The target is a bacterial methylenetetrahydrofolate reductase.

Target sequence: MNHGIDIAGNSFSPPVALTICVGANPVAADLEREIERFKKKVDAGAEYVITQPVFEPKMLLEFMEATKSHRIPIVAGIWPFTSFKNAEFMANEVPGVVVPEALLKRMSAGKTREAGIRIGIEIAREMIETISPYVAGFAISAPFGNVKIALASLGKIGLDEVD

Starting minibinder sequence: LSSLEELFSRPIRFRVPVSEVPRRVNEVLRRNGVSMPLPLRRPFTEDTVIVINLGDRVIIIQVKRRDDGTADVEIYLDD

The two are predicted to dock like this:
């Protein structure tokens, strides 16, 4: 009880406890070390994890399989692309992120702003739908201040509602 | 879960400085018996939608940043 917030909401006046959340990178360059460090964090009391953005379900699911002995809730980081330039920036300028070449190719087919946003949301929807049964939730970014991109990626609004 | 439905019968909305978003969201989540709080030091450098999966339902937390350094936050249950 004192190691986290009671999920049932049935607390008696205990000391205030914070849920311990840690980061994880399912696509770390040294994946074996990342898995080992993750397991040590869980052994040390981590209660859930939020991942760095992952762009392909296989990458996350393989990380989850490799860490199944230390299962805690996983919140998947999702970063919808909005253009080829935007996807290229994520691939080349953001440390610790891996963008599959196939996704860069898909984004390059987006010749207009609207097409780029559509393709980016389609990629995010595919990721979310595939991993949804296995994760505790999502942290979906909407760069450039458009929360509707994140909502559309969830399927909560249509592509025509993204402005 | 039935207390979640009662407390989330309509969206919960508030506006706070961006730096206070995790604390204020966590107060709502804790009050509703949800044990997955946001990290207090998580920066919201961009608009974000957080989804917490409760099995047959989800909690959706929308964080929409404003130019003045505040954020509009909306929290609701969804199927």
């Amino acid at each position: 009880m004192n190691h986290g917030i009671d999920i049932a909401g049935n607390s008696f006046s205990p000391p205030v406890a914070l849920t311990i959340c840690v980061g994880a990178n399912p696509v770390a360059a040294d994946l074996e070390r990342e898995i080992e460090r993750f397991k040590k964090k869980v052994d040390a009391g981590a209660e859930y994890v939020i991942t760095q953005p992952v762009f392909e379900p296989k990458m996350l699911l393989e990380f989850m399989e490799a860490t199944k002995s230390h299962r805690i809730p996983i919140v998947a980081g999702i970063w919808p692309f909005t253009s080829f330039k935007n996807a290229e920036f994520m691939a080349n300028e953001v440390p610790g992120v891996v963008v599959p070449e196939a996704l860069l190719k898909r984004m390059s087919a987006g010749k207009t702003r609207e097409a780029g946003i559509r393709i980016g949301i389609e990629i995010a929807r595919e990721m979310i739908e595939t991993i949804s049964p296995y994760v505790a939730g999502f942290a979906i970014s909407a760069p450039f201040g458009n929360v509707k991109i994140a909502l559309a990626s969830l399927g909560k609004i249509g592509l025509d509602e993204v402005d | 879960l039935s207390s979640l439905e009662e407390l989330f019968s309509r969206p919960i909305r508030f506006r706070v400085p961006v730096s206070e978003v995790p604390r204020r969201v966590n107060e709502v989540l804790r009050r509703n018996g949800v044990s997955m709080p946001l990290p207090l030091r998580r920066p919201f450098t961009e608009d974000t939608v957080i989804v917490i999966n409760l099995g047959d339902r989800v909690i959706i937390i929308q964080v929409k940043r404003r130019d003045d350094g505040t954020a509009d936050v909306e929290i609701y249950l969804d199927d």

All structures and outcomes here are computed predictions, with no lab measurement behind them.

The first mutant puts Arg42Asp and Ile60Ala into the starting binder, which is the reference until a mutant improves on it. All told, it is predicted to bind far more weakly. Binder Arg42, in a loop, grazes target Ile50 and Ala139, whereas aspartate keeps no lasting contact, and the binder docks differently. Binder position 60, on the third strand, has no stable target contact either way. Shortening it may disturb the fold, but the two effects cannot be separated.

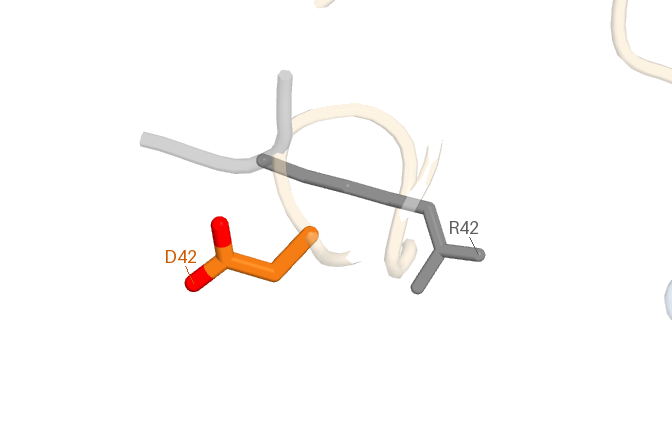
Arg42Asp with the old binder laid onto the new pose; close-ups show old side chains in gray, new ones in orange and target residues in blue, though none is near enough here. The close-ups each come from a single predicted structure, whose polar contacts are dashed; some don't hold up in repeat predictions, and the text doesn't count them.

The next mutant is Val34Phe, and here the mutation lowers predicted binding. Neither side chain at this loop position holds onto the target, yet the pose shifts and binder Met36 loses target Ala136. The larger ring may displace the loop.

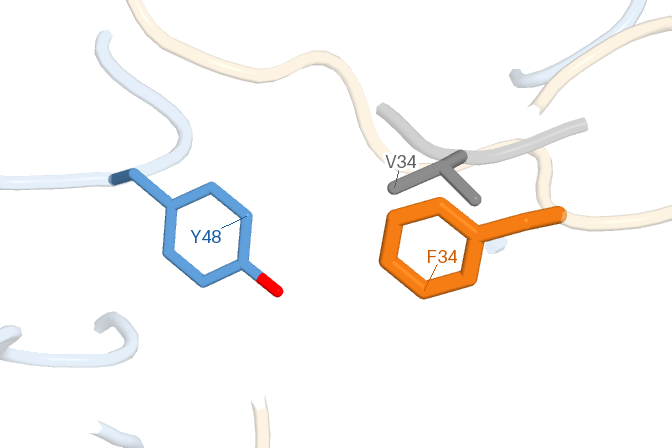
Val34Phe beside target Tyr48.

Introducing Val49Met on the binder's second strand is expected to lower binding sharply. Valine pairs its backbone with target Ile140 and rests against Ala150 in a target helix. Methionine keeps both contacts and reaches target Leu151 and Leu154, but binder Gln62 moves from target Leu151 to Val147, and binder Glu46 stops packing against target Ser141. The longer side chain seems to crowd its neighbours.

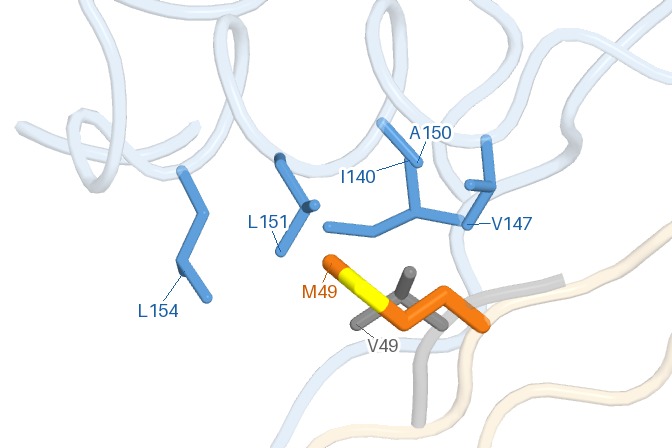
Val49Met with target Ile140, Val147, Ala150, Leu151 and Leu154.

The mutant combining Arg42Asp and Asp47Tyr is classed as roughly neutral for predicted affinity. Binder Asp47, in a loop, makes a backbone hydrogen bond with target Ala142 and lies against Gly145 and Val147. Tyrosine instead covers target Ile50, Ala139, Ile140 and Ser141, while binder Thr48 picks up hydrogen bonds to target Ile140 and Ala142. Binder Asp42 again has no lasting contact, and binder Glu46 loses target Trp79 and Ser141. Gains and losses apparently cancel, and the reference is unchanged.

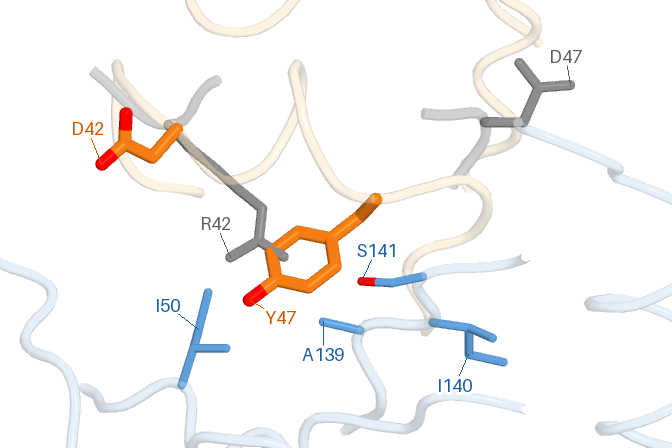
Asp47Tyr and Arg42Asp with target Ile50, Ala139, Ile140 and Ser141, the old binder laid onto the new pose.

All told, the Arg42Phe mutant is predicted to bind more strongly. Where arginine only brushes target Ile50 and Ala139, phenylalanine settles against that isoleucine. A nonpolar ring plausibly suits this hydrophobic strand surface better than a charged group does. Arg42Phe is carried forward in the new reference.

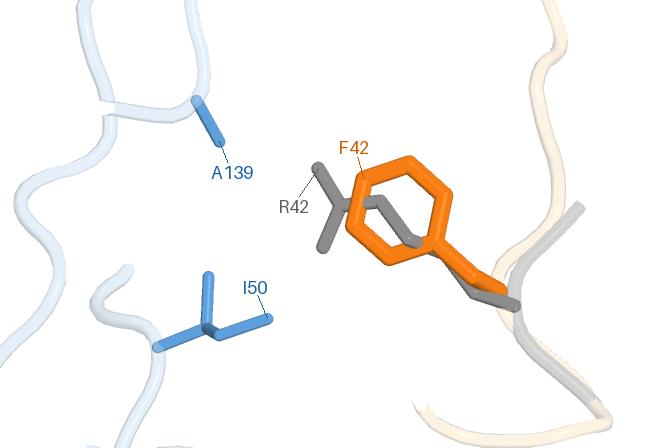
Arg42Phe with target Ile50 and Ala139.

Here Thr48Met and Lys64Gln together raise predicted binding. On the binder's second strand, Thr48 hardly reaches target Ile140, while methionine lies along target Ala139, Ile140 and Ser141. Binder position 64, on the third strand, meets target Val147 before and after. Binder Val49 also gains target Val147, although binder Pro39 loses target Ile50. Better coverage of the target strand and removal of a charge beside a valine could each help, and neither is tested alone. Both mutations join the reference.

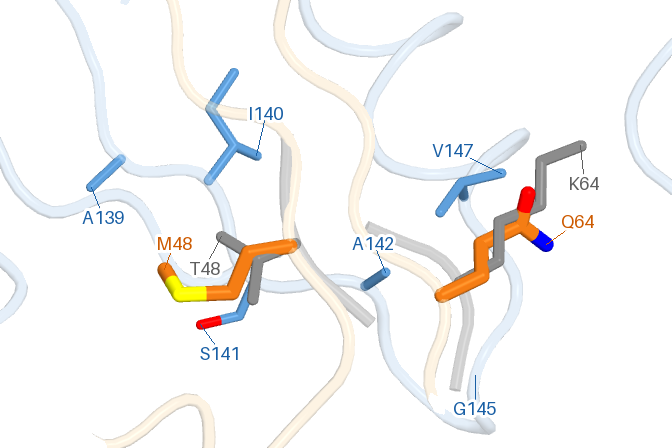
Thr48Met and Lys64Gln with target Ala139 to Ala142, Gly145 and Val147.

Introducing Leu54Glu is expected to leave binding about as it is. Neither residue at this second-strand position has a stable target contact, which may be why the charge is tolerated. Binder Val49 loses target Val147 at no evident cost. The reference stays the same.

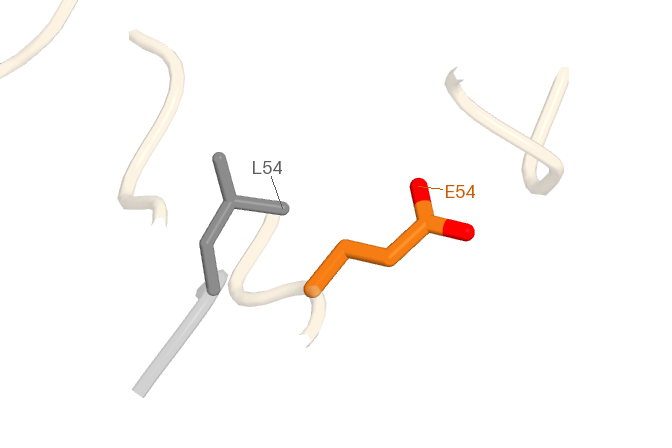
Leu54Glu, with no target residue near enough to draw.

The Ile52Trp mutant is classed as about neutral for computed affinity. Binder Ile52, also on the second strand, skims target Ala136 and Gly137. Tryptophan reaches target Val75, and binder Pro39 regains target Ile50. The added hydrophobic contact brings no clear benefit, and the mutation is not kept.

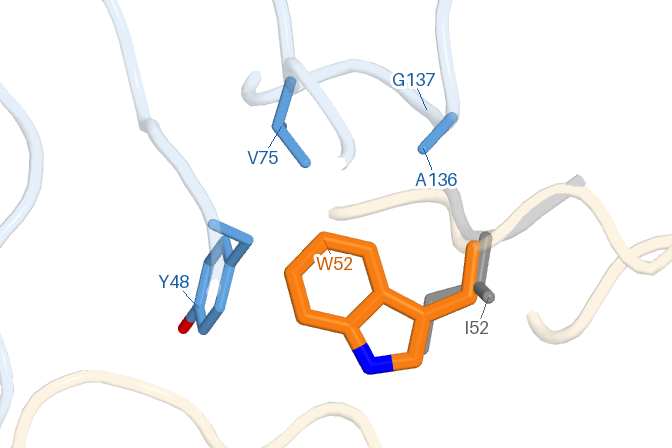
Ile52Trp with target Tyr48, Val75, Ala136 and Gly137.

Overall, the Val49Phe mutant is modelled as binding far more weakly. Phenylalanine retains valine's backbone bond to target Ile140 and its contacts with target Val147, Ala150 and Leu151. However, the pose shifts and binder Pro37 comes away from target Thr19. As with methionine, the likely problem is size: fitting a ring against the helix may push the whole binder out of place.

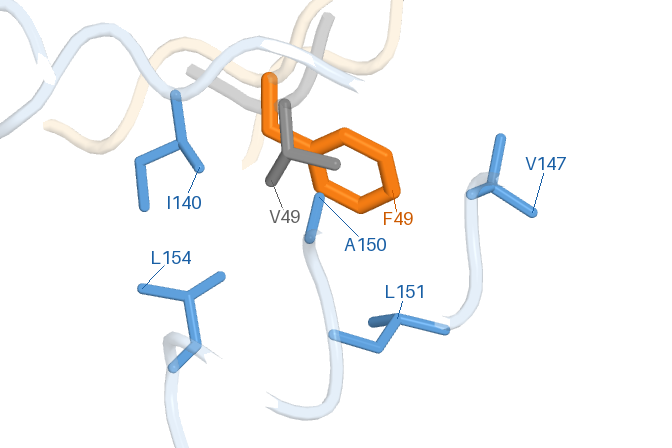
Val49Phe with target Ile140, Val147, Ala150, Leu151 and Leu154.

Here Asp47Ser with Leu54Glu raises predicted binding. Serine keeps aspartate's backbone bond to target Ala142 and its contact with Gly145, while binder position 54 still has no stable partner. Binder Gln64 gains a hydrogen bond to the backbone of target Gly145, and binder Met36 gains target Pro73. Since Leu54Glu alone is neutral, Asp47Ser probably supplies the benefit, perhaps because a small, uncharged residue sits more easily against this target loop. Both mutations enter the reference.

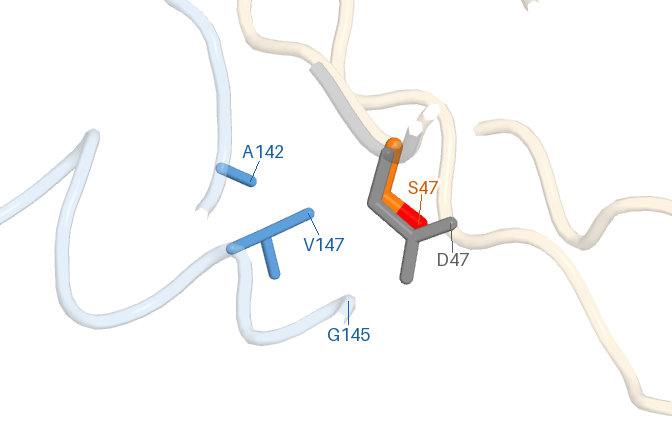
Asp47Ser with target Ala142, Gly145 and Val147.

Introducing Arg41Leu and Val49Met is expected to lower binding. Binder loop position 41 makes no lasting target contact in either form. Methionine keeps the backbone pairing but trades target Val147 for Leu154, and binder Gln62 again loses target Leu151. This resembles the apparent crowding with Val49Met alone, though the share due to Arg41Leu is unknown.

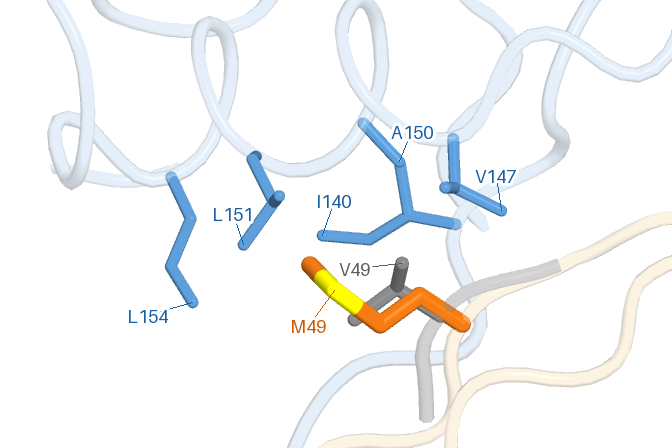
Val49Met among target Ile140, Val147, Ala150, Leu151 and Leu154.

The Ile50His mutant is predicted to be affinity-reducing. The binder's Ile50, on the second strand, rests on target Ala139, whereas histidine only grazes that residue and target Ile50, Val75 and Phe138. Binder Glu46 loses target Ser141 and binder Met48 loses target Ile140. New hydrogen bonds from binder Ser47 and Asn53 to the target backbone do not compensate. A flat, polar ring probably fits this nonpolar patch less well.

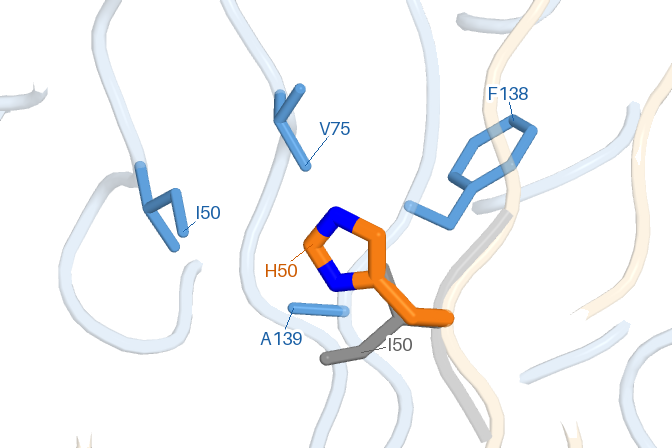
Binder Ile50His with target Ile50, Val75, Phe138 and Ala139.

All told, the mutant with Met48Phe and Ile50Val is predicted to bind more weakly. Valine still meets target Ala139, but phenylalanine makes only glancing contacts where methionine lies along target Ala139 to Ser141. Binder Glu46 loses target Ser141 and binder Asp78 stops packing against target Lys156, although binder Phe42 and Gln64 gain contacts. A rigid ring may follow the strand less well than a flexible chain, and the smaller valine may also contribute.

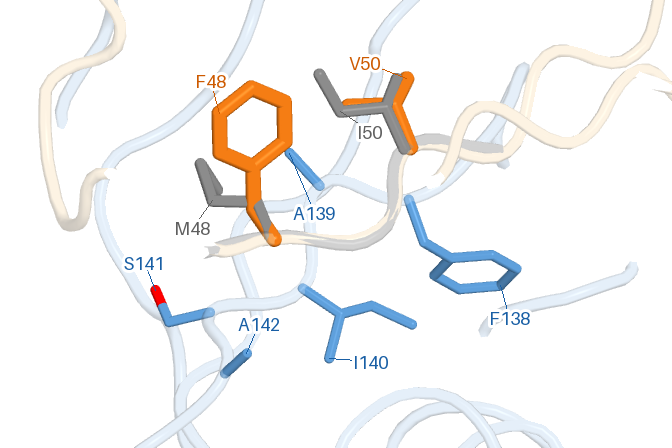
Met48Phe and Ile50Val with target Phe138 to Ala142.

Here Ser35Tyr and Met48Asn lower modelled binding. The backbone hydrogen bond from binder loop residue Ser35 to target Thr19 gives way to a faint touch. Asparagine, shorter and more polar than methionine, only skims the target around Ile140 and Ser141, and binder Glu46 also loses that serine. Either mutation could account for the decline.

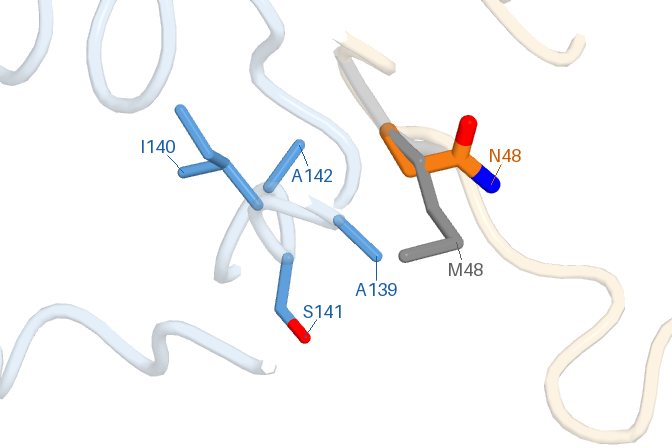
Met48Asn with target Ala139, Ile140, Ser141 and Ala142.

Introducing Phe42Lys and Ile50Leu is expected to weaken binding. Lysine gives up the ring's contact with target Ile50, while leucine stays against target Ala139. Binder Met48 loses target Ile140, and binder Glu46 loses target Ser141. The result fits a preference for a nonpolar residue at binder position 42, but leucine's different branching could matter too.

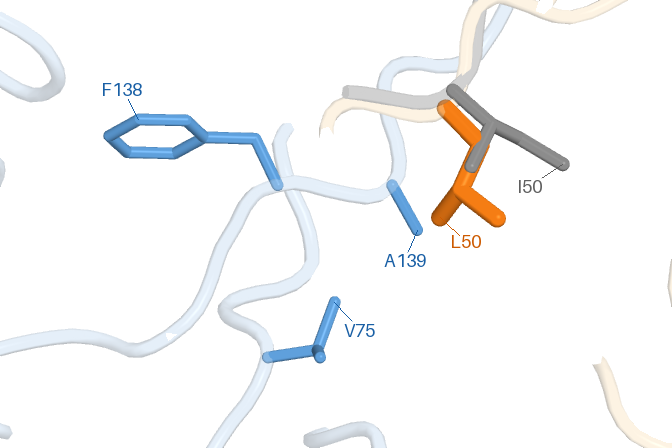
Ile50Leu with target Val75, Phe138 and Ala139.

The mutant carrying Ser47Lys and Tyr76Phe is predicted to be strongly affinity-reducing. In the reference, binder Ser47 sits against target Ala142 and Gly145, and binder Tyr76, on the fourth strand, just reaches target Leu151. The mutant cannot be placed reliably, so its contacts offer no explanation. A long, charged lysine may suit the target loop poorly, though loss of the tyrosine hydroxyl cannot be excluded.

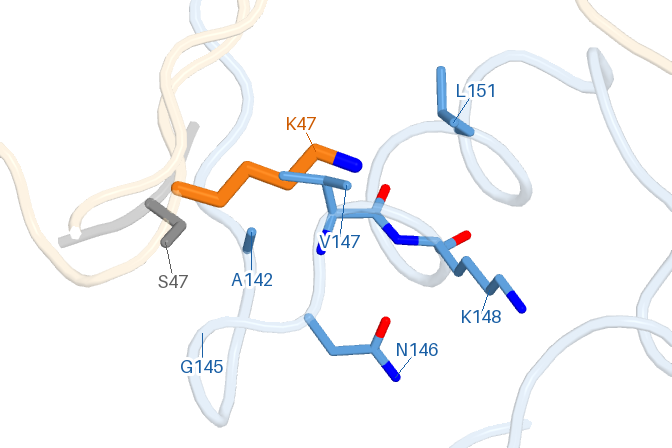
Ser47Lys laid onto the earlier design's pose, with target Ala142, Gly145 to Lys148 and Leu151.

Taken together, Arg41Phe and Ser47Gln give a mutant predicted to bind far more weakly. Phenylalanine reaches target Cys21, where arginine has no lasting contact. Glutamine keeps serine's contacts and adds packing against target Ala142, while binder Glu46 stops packing against target Ser141. These changes do not explain so large a drop, and neither mutation is isolated.

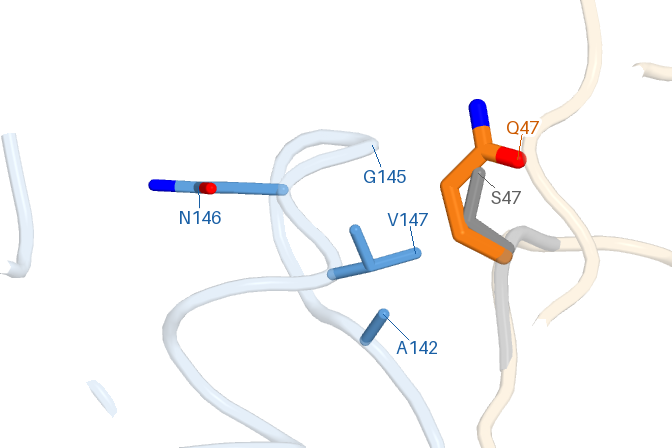
Ser47Gln with target Ala142, Gly145, Asn146 and Val147.

The best design is the reference carrying Arg42Phe, Asp47Ser, Thr48Met, Leu54Glu and Lys64Gln. It is predicted to bind far better than the starting binder, with a confidently modelled interface.

Final sequence: LSSLEELFSRPIRFRVPVSEVPRRVNEVLRRNGVSMPLPLRFPFTESMVIVINEGDRVIIIQVQRRDDGTADVEIYLDD

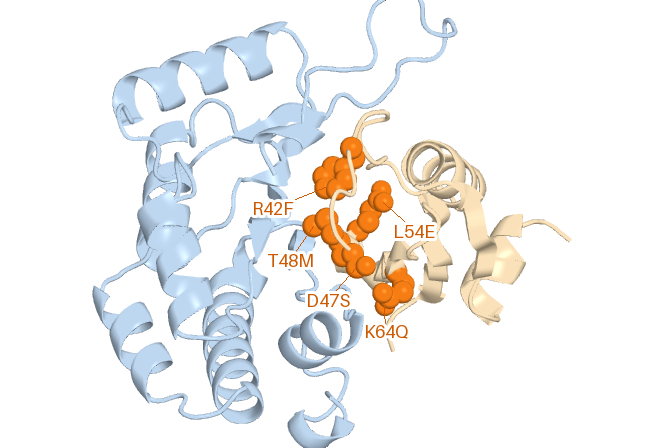
The final complex, with the target in pale blue, the binder in pale orange and side chains that differ from the start as orange spheres.

The predictions favor a binder that pairs a strand with the target's backbone, joining binder positions 47, 49, 51 and 53 to target Ala142, Ile140, Phe138 and Ala136. Along this stretch of the binder, they prefer a small, uncharged serine at 47, a flexible, nonpolar methionine at 48, a compact valine facing the target helix at 49, and isoleucine at 50. Phenylalanine at binder position 42 adds hydrophobic contact with target Ile50 and is the only gain shown by a single mutation.

Around this core, binder Ser35, Met36, Pro37 and Pro39 cover a patch including target Thr19, Cys21 and Tyr48. Binder Gln62 and Gln64 meet target Leu151 and Val147, and binder Asp78 forms a salt bridge with target Lys156. The contact between binder Glu46 and target Ser141 also looks worth preserving, as it erodes in many poorer mutants, although a neutral one loses it too.

The predictions disfavor larger residues at binder position 49, phenylalanine at 34 and histidine at 50. Less certainly, because the evidence comes from paired mutations, they disfavor lysine or glutamine at 47, phenylalanine or asparagine at 48, and a return to charge at 42. Extra contact alone is a poor guide, since several mutants touch more of the target at the mutated site and fare no better or much worse.